Editing a minibinder against a peptidase M60 domain-containing protein

The starting design is a 94-residue helical minibinder that lays its second, third and fourth helices, and a loop, against a largely helical face of the target. That target is a peptidase M60 domain-containing protein from Allacma fusca, possibly just one domain of it.

Target sequence: MTPESYKVAVSEYISTGLDFNYWKSEPFLALMTYVQLQRAYGRTAFKQVFAKYRALPEEERPRNDQQKIDMWMTMFSRTVGEDLSSFLISWGHPVTDEARNSISDLPGSGLSMSDLLNH

Starting binder sequence: MSFEEELSEEEKEEVREIKRKVRKQMKKRKDFFKEKIKEAETPEEYKEEIKDLAMLTILSVTDISIFAGGIWDVLEEMIEELEEELEELLEEEE

Predicted structure:
């Protein structure tokens, strides 16, 4: 296999207009999104995020896609100390302005989905 | 003792569905995983790549934000189990 297989998958995703339902239906796109996060921040960052989810009171657990999208962004951003909203938006994740504002004190991340297409 | 046996029936069904999706993804993307592993230059890098791929593959098919506390305990077991399965899969000549 070559890097071209994920470039084809990403190009197909772009052709949908970054339709989040398409992203949800294709685990390979989720895998590539998470690979970029793992390369930038390490497996330890993921384990710290898992611990935060494990500690959530039942009534605070996200129940729908919008809550899941926003919480993943805010929890990962707080864990790594960088605002990941632009990165997740580059992957077509429709984070709300409210969630973005809640972590706007963090410096921006330099990550983007387009990094996969440049290598 | 397996944490999976302490789950409710609903949680057990979620775990079974996650495992089914993980194994399907591993078969479908076997060549991608093989190329990722070839990037490792040392045995230590190989082991780290396996750990990363196991975790990321499970995440790619799950709705991580809804895991209850019991499922979180099982998640770590699933990651360790998948590490072994992934090593076996990638060592096969296919």
């Amino acid at each position: 296999m070559t890097p071209e297989s994920y470039k084809v998958a990403v190009s197909e995703y772009i052709s949908t207009g970054l339709d989040f339902n398409y992203w949800k239906s294709e685990p390979f796109l989720a895998l590539m999104t998470y690979v970029q996060l793992q390369r930038a921040y390490g497996r330890t960052a993921f384990k710290q995020v898992f611990a935060k989810y494990r500690a959530l009171p039942e009534e605070e657990r996200p129940r729908n896609d919008q809550q899941k999208i926003d919480m993943w962004m805010t929890m990962f951003s707080r864990t790594v100390g960088e605002d990941l909203s632009s990165f997740l938006i580059s992957w077509g994740h429709p984070v709300t302005d409210e969630a973005r504002n809640s972590i706007s004190d963090l410096p921006g991340s330099g990550l983007s989905m387009s990094d996969l297409l440049n290598h | 003792m397996s944490f999976e046996e302490e789950l409710s029936e609903e949680e057990k069904e979620e775990v079974r569905e996650i495992k089914r999706k993980v194994r399907k993804q591993m078969k479908k993307r076997k060549d991608f995983f093989k190329e990722k592993i070839k990037e490792a230059e040392t045995p230590e890098e190989y082991k780290e790549e396996i750990k990363d791929l196991a975790m990321l593959t499970i995440l790619s098919v799950t709705d991580i934000s809804i895991f209850a506390g019991g499922i979180w305990d099982v998640l770590e077991e699933m990651i360790e189990e998948l590490e072994e399965e992934l090593e076996e899969l990638l060592e096969e000549e296919e």

On the binder's second helix, F32 lies against the target's M1, F28, L31 and M32. The third helix sets M55, L56 and L59 on a hydrophobic patch around the target's Y34, F46 and F50, while binder E48 and D52 pair with target R43. The loop reaches target K68, and the fourth helix brings binder W72 and L75 to target F50. Both chains have a W72; edits always refer to the binder.

All structures and outcomes here are computed from models of the interface, not measured. The starting design is the first running best.

Trial 1. If only edits that improve predicted binding are worth keeping, does D52T+D63Q+F67Y qualify? Result: It doesn't; predicted binding falls sharply. Binder D52 gives up its hydrogen bond to target Q38 and its salt bridge to R43, and threonine finds no lasting partner. The binder adopts a different pose, with Q63 and Y67 reaching the target's W23 and K24. Losing the salt bridges to R43 and target K68 may unseat it, but no edit is isolated.

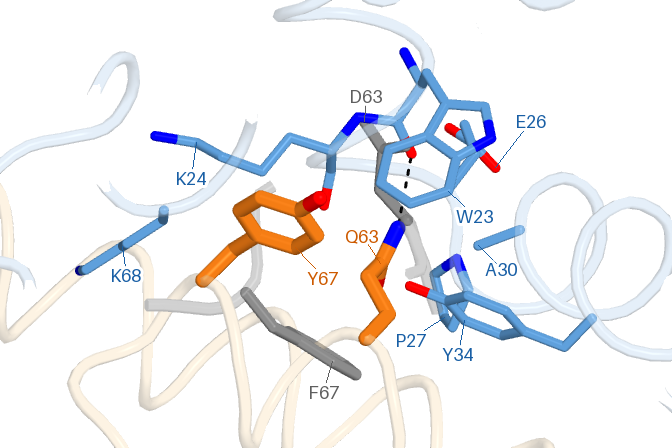
F67Y and D63Q near target W23, K24 and K68, with the old binder laid onto the new pose, old side chains gray, new ones orange and target residues blue. Dashes in these pictures mark polar contacts in a single prediction; some don't hold up in repeat predictions, and the text doesn't count them.

Trial 2. Does modelled binding survive F32I+L56V+S65M intact? Result: No, it weakens greatly, and the binder cannot be placed reliably. In the running best, F32 covers the target's F28, L31 and M32, L56 meets its Y34, V35, Q38 and F46, and S65 touches its Y53 and K68. The new residues are all hydrophobic, so shape may matter as much as greasiness.

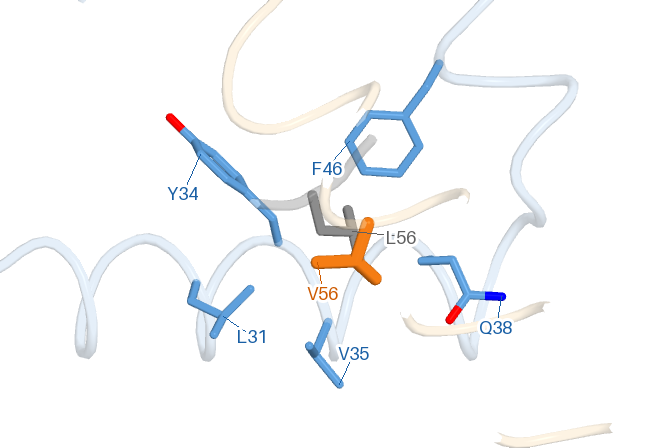
L56V laid onto the earlier design's pose, among target L31, Y34, V35, Q38 and F46.

Trial 3. Should Q25R+E48D+S60T be considered a predicted gain in binding? Result: No, it is a large predicted loss. Binder R25 still touches target P27, and D48 keeps the salt bridge to target R43. T60 gains the target's Y34, but both it and binder V61 lose P27. The branched threonine may crowd this spot, though the contacts hardly explain so large a drop.

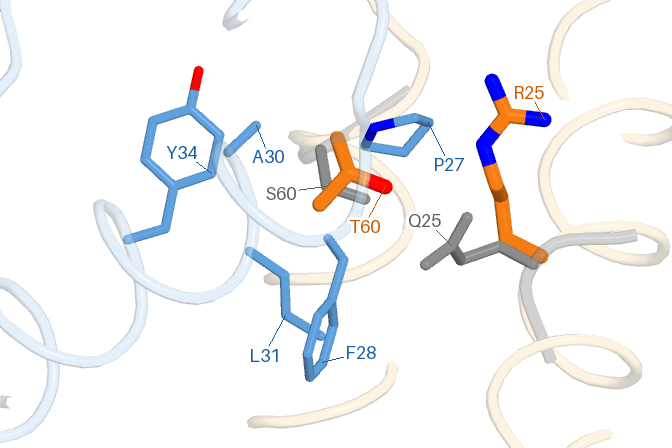
S60T and Q25R beside target P27, F28, A30, L31 and Y34.

Trial 4. Does M55V+W72A+E76D earn a place by improving predicted binding? Result: It doesn't; predicted binding goes far down. Binder M55 spans the target's R43, F46 and F50, whereas valine reaches only F50. Alanine at 72 loses the target's F50 and Y53, keeping R54, and D76 loses a faint contact with target K47. Every side chain shrinks, which probably leaves this aromatic surface poorly covered.

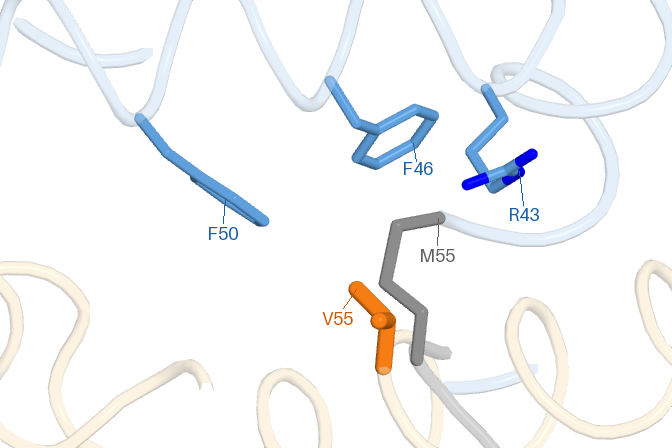
M55V beside target R43, F46 and F50.

Trial 5. Is modelled binding preserved through R29D+F32N+L56E? Result: No, it is much weaker, and no dependable pose emerges. Aspartate replaces an arginine that pairs with target E26, while asparagine and glutamate take over mostly hydrophobic sites around the target's L31 and V35. Burying polar or charged groups without partners is costly, a likely contributor here.

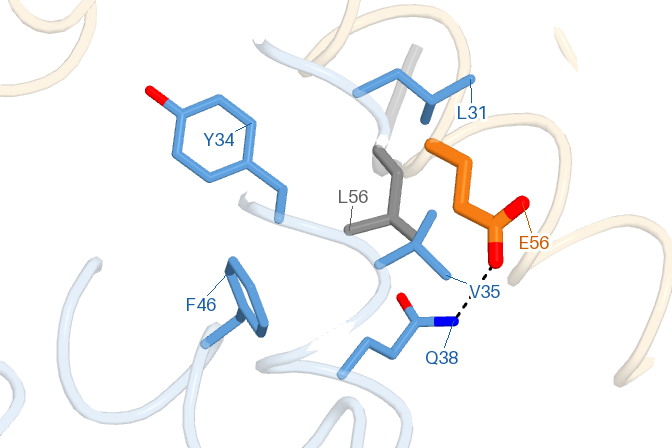
L56E among target L31, Y34, V35, Q38 and F46.

Trial 6. Is F32H+L56F+E76T expected to gain binding? Result: No, it is expected to lose a great deal, and its placement is uncertain. Histidine is more polar than the phenylalanine it replaces beside target F28, and phenylalanine may be too bulky for leucine's place between target Y34 and F46. Binder E76 only grazes target K47 in the running best. The edits' separate effects are unknown.

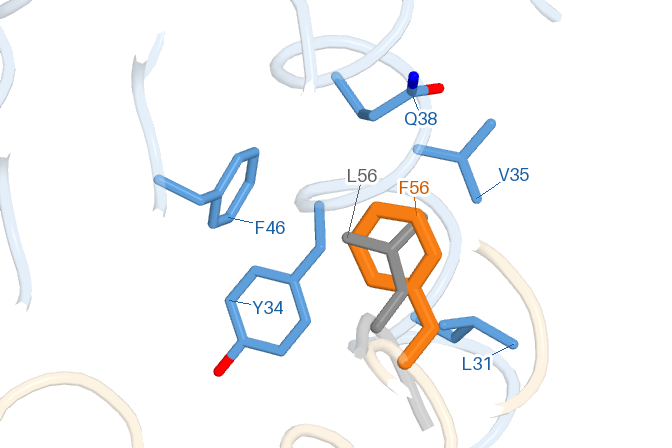
L56F among target L31, Y34, V35, Q38 and F46.

Trial 7. With room only for predicted improvements, does W72L qualify? Result: It doesn't; predicted binding is about flat. Leucine keeps the target's F50 and R54 but loses Y53. Elsewhere, binder R29 gains a hydrogen bond to the backbone of target P27, while binder F32 loses target F28. A smaller hydrophobic residue seems adequate in this background, but the starting design remains the running best.

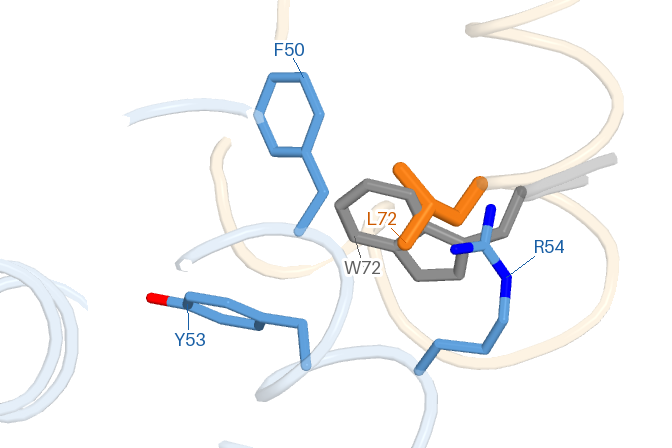
W72L beside target F50, Y53 and R54.

Trial 8. Does modelled binding come through E49Y unharmed? Result: No, it weakens. Neither side chain holds a steady contact with the target in this comparison, and binder D63 loses some packing against target K68. The contacts explain little, though removing a negative charge near target R39 may be unfavorable.

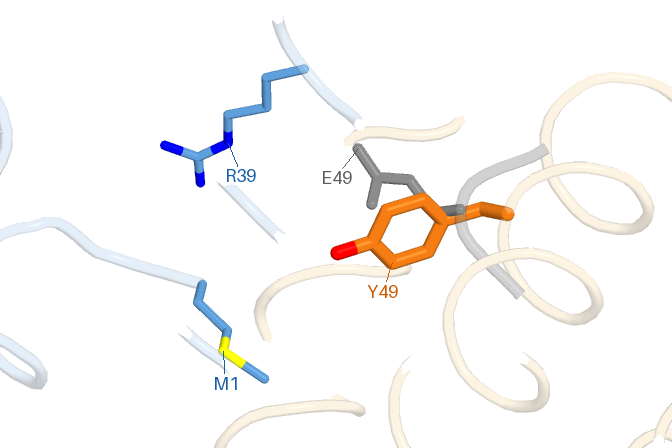
E49Y with target M1 and R39.

Trial 9. Does R29H count as a predicted gain in binding? Result: Yes, it gains, and becomes the running best. Histidine keeps the contact with target F28 while giving up arginine's salt bridge to target E26. A like-charge approach between binder K51 and target R43 also disappears. Exposed salt bridges often contribute little, and a compact ring may suit F28 better than a long, flexible chain.

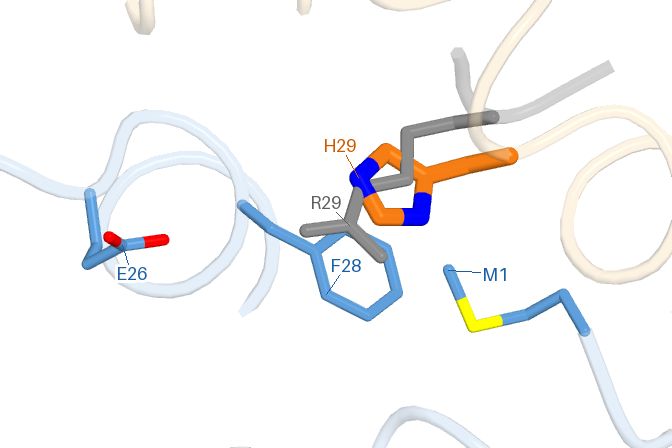
R29H with target M1, E26 and F28.

Trial 10. Does K36E+I64L+W72L make the cut as a predicted improvement? Result: It doesn't; predicted binding stays about level. Binder E36 turns a repulsion with target R39 into a salt bridge, but binder E39 loses its own bridge to that arginine. L64 shifts from the target's F50 and Y53 toward K68, which binder D63 releases, while L72 covers F50, Y53 and R54. Gains and losses appear to cancel.

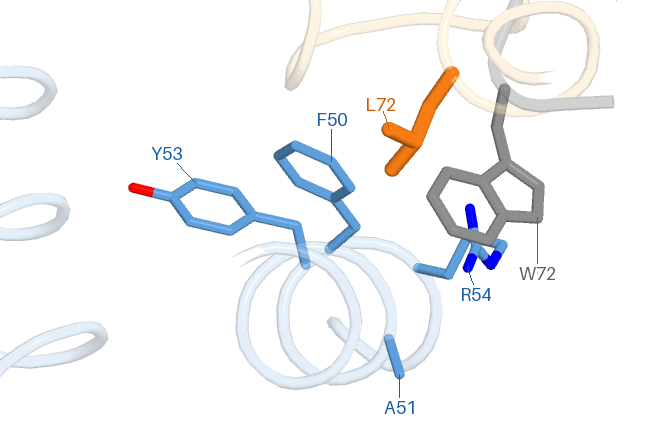
W72L beside target F50, A51, Y53 and R54.

Trial 11. Does modelled binding withstand E39L? Result: Yes, it is essentially intact, though the edit is not carried forward. The salt bridge to target R39 goes, and leucine makes no lasting contact in its place. This charge pair seems dispensable, perhaps because water competes for both partners.

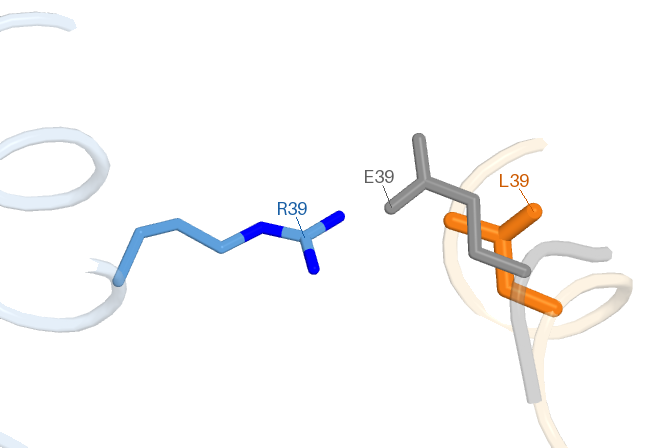
E39L with target R39.

Trial 12. Should we class L59Q+I64M+W72Q as a predicted gain? Result: No, it loses heavily in predicted binding. Binder L59, I64 and W72 all touch target F50, and none of their replacements does. Q59 also loses target F46, M64 moves toward target K68 and I69, and Q72 retains only target R54. The pose shifts, plausibly because the polar glutamines cannot maintain the hydrophobic cluster around F50.

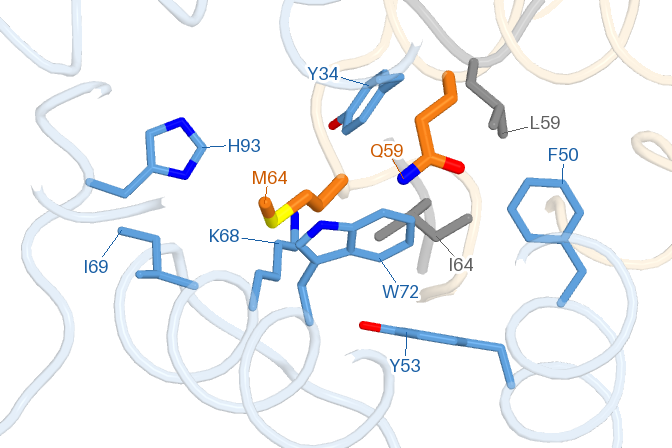
I64M and L59Q near target Y34, F50, Y53, K68, I69 and W72.

Trial 13. Is V61W worth keeping for better predicted binding? Result: It isn't; predicted binding drops steeply. Tryptophan touches only target P27, as valine does. Elsewhere, binder D52, D63 and I64 lose packing against the target's R43, K68 and F50, respectively. The large ring finds no new partner and may disturb how the third helix and loop sit.

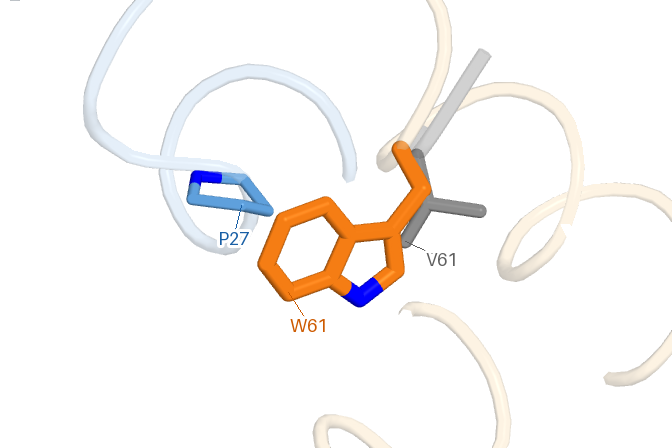
V61W beside target P27.

Trial 14. Does modelled binding hold up under F32L+L56I+L75I? Result: No, it weakens greatly. Binder L32 keeps the target's Y6 and F28 but loses L31 and M32. I56 gives up the target's Q38 and F46 while gaining L31, and I75 no longer holds target F50. These substitutions look conservative, yet shorter reach and altered branching together appear to spoil the fit.

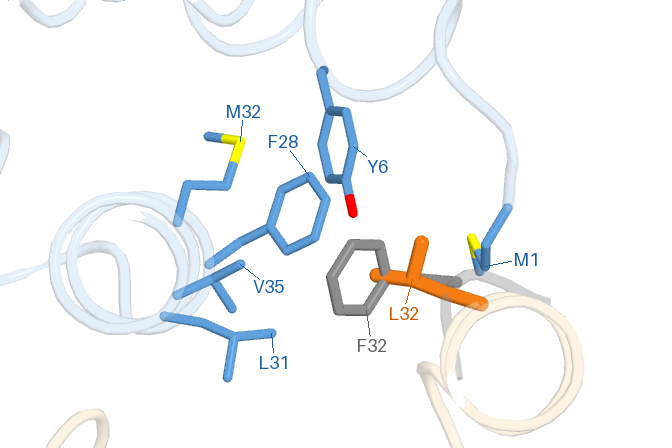
F32L among target Y6, F28, L31, M32 and V35.

Trial 15. Does L75S bring a gain in predicted binding? Result: No, it brings a loss. The small, polar serine makes no steady contact where leucine touches target F50, and binder I64 loses F50 too. Leucine probably both covers that ring and supports the neighboring packing.

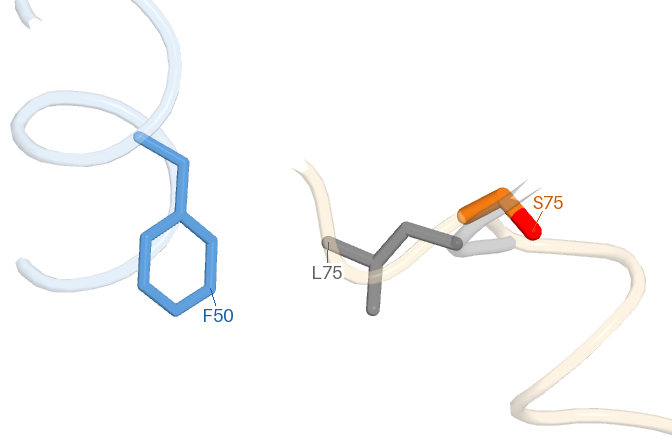
L75S with target F50.

Trial 16. If predicted binding must rise, does W72I qualify? Result: It doesn't; predicted binding goes down. Isoleucine still touches the target's F50 and R54, but binder F32, F33 and I64 lose the target's Y6, L31 and F50, respectively. The smaller, branched side chain may change how the whole binder settles.

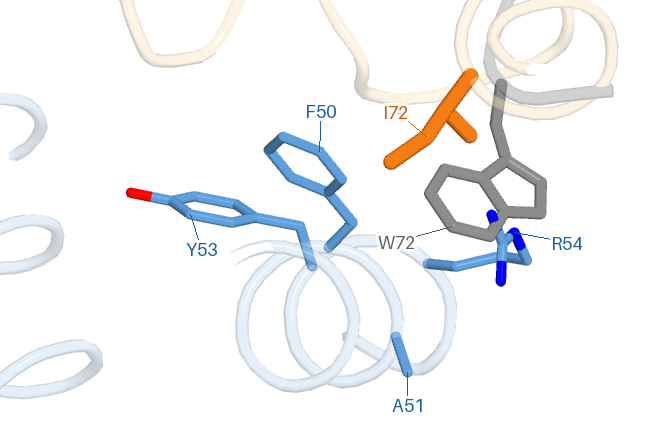
W72I beside target F50, A51, Y53 and R54.

Trial 17. Does modelled binding survive W72L alone, now that the running best carries H29? Result: No, it weakens. Leucine keeps the target's F50 and R54, but binder F32 loses target Y6 and binder K51 again approaches the like-charged target R43. The same edit is about neutral in trial 7 and within the combination of trial 10, so its cost seems to depend on the surrounding sequence.

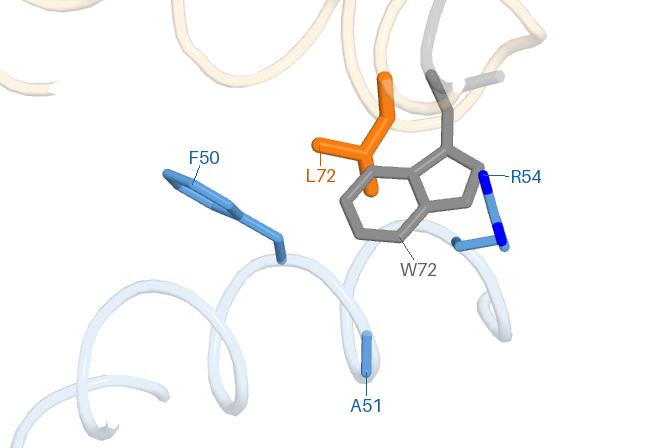
W72L beside target F50, A51 and R54.

Trial 18. Should S60A+G69K+D73N be considered a predicted gain in binding? Result: Yes, it gains, and these edits join H29 in the running best. Binder A60 keeps the target's A30 and L31 and adds Y34. K69 has no steady partner where glycine grazes target R61, N73 trades a salt bridge with target R54 for a hydrogen bond, and binder S65 gains a backbone hydrogen bond to R61. Alanine's small, nonpolar methyl plausibly suits its site, and alanine and lysine favor helices more than serine and glycine do, but no edit can be credited alone.

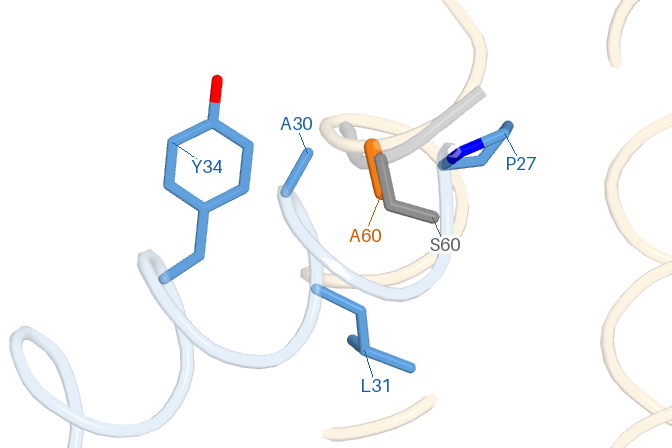
S60A among target P27, A30, L31 and Y34.

Trial 19. Does F32M meet the bar of improved predicted binding? Result: It doesn't; predicted binding falls a long way. Methionine keeps the target's F28 and L31 but loses Y6 and M32, and binder S65 and N73 lose their hydrogen bonds to the target. This isolated edit suggests that a flexible chain cannot replace the broad, rigid ring, consistent with the losses in every combination that alters F32.

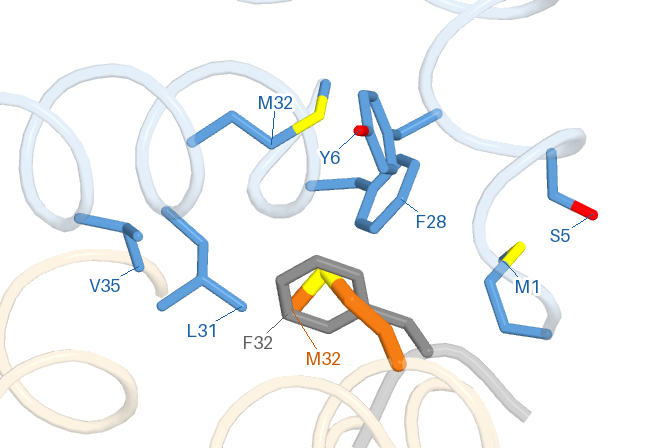
F32M among target Y6, F28, L31, M32 and V35.

The best design overall comes from trial 18 and carries R29H+S60A+G69K+D73N. It is predicted to bind far better than the start, with a confidently modelled interface.

Final binder sequence: MSFEEELSEEEKEEVREIKRKVRKQMKKHKDFFKEKIKEAETPEEYKEEIKDLAMLTILAVTDISIFAKGIWNVLEEMIEELEEELEELLEEEE

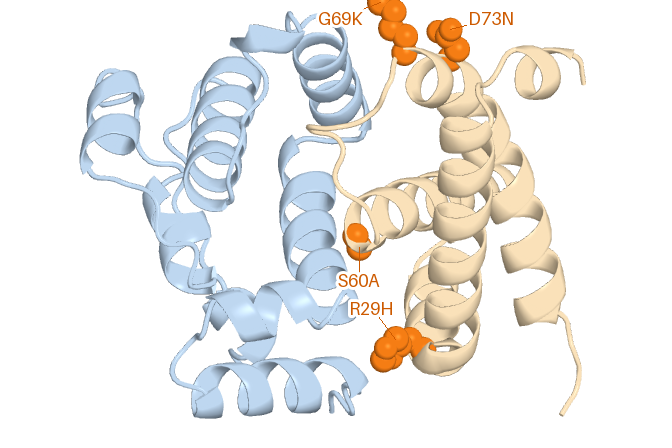
The whole final complex, with the target pale blue, the binder pale orange and side chains that differ from the start as orange spheres.

What does this target want from a binder? The predictions favor closely fitted hydrophobic side chains: phenylalanine at binder position 32 against the target's Y6, F28, L31 and M32, and binder M55, L56, L59, I64, W72 and L75 over the patch formed by the target's Y34, V35, F46, F50 and Y53. Single edits support F32, L75 and, depending on background, W72; the evidence for the others comes from combinations. Near the target's P27 to L31, the predictions favor compact residues: histidine at 29, valine at 61 and, less certainly, alanine at 60.

Around this core, the best model pairs binder E48 and D52 with target R43, E49 with target R39, D63 with target K68 and E76 with target K47, and N73 hydrogen-bonds to target R54. Not every salt bridge is needed, since those from binder positions 29 and 39 can go without predicted cost. The predictions argue against shrinking the hydrophobic anchors, making them polar, changing their branching or adding bulk at position 61.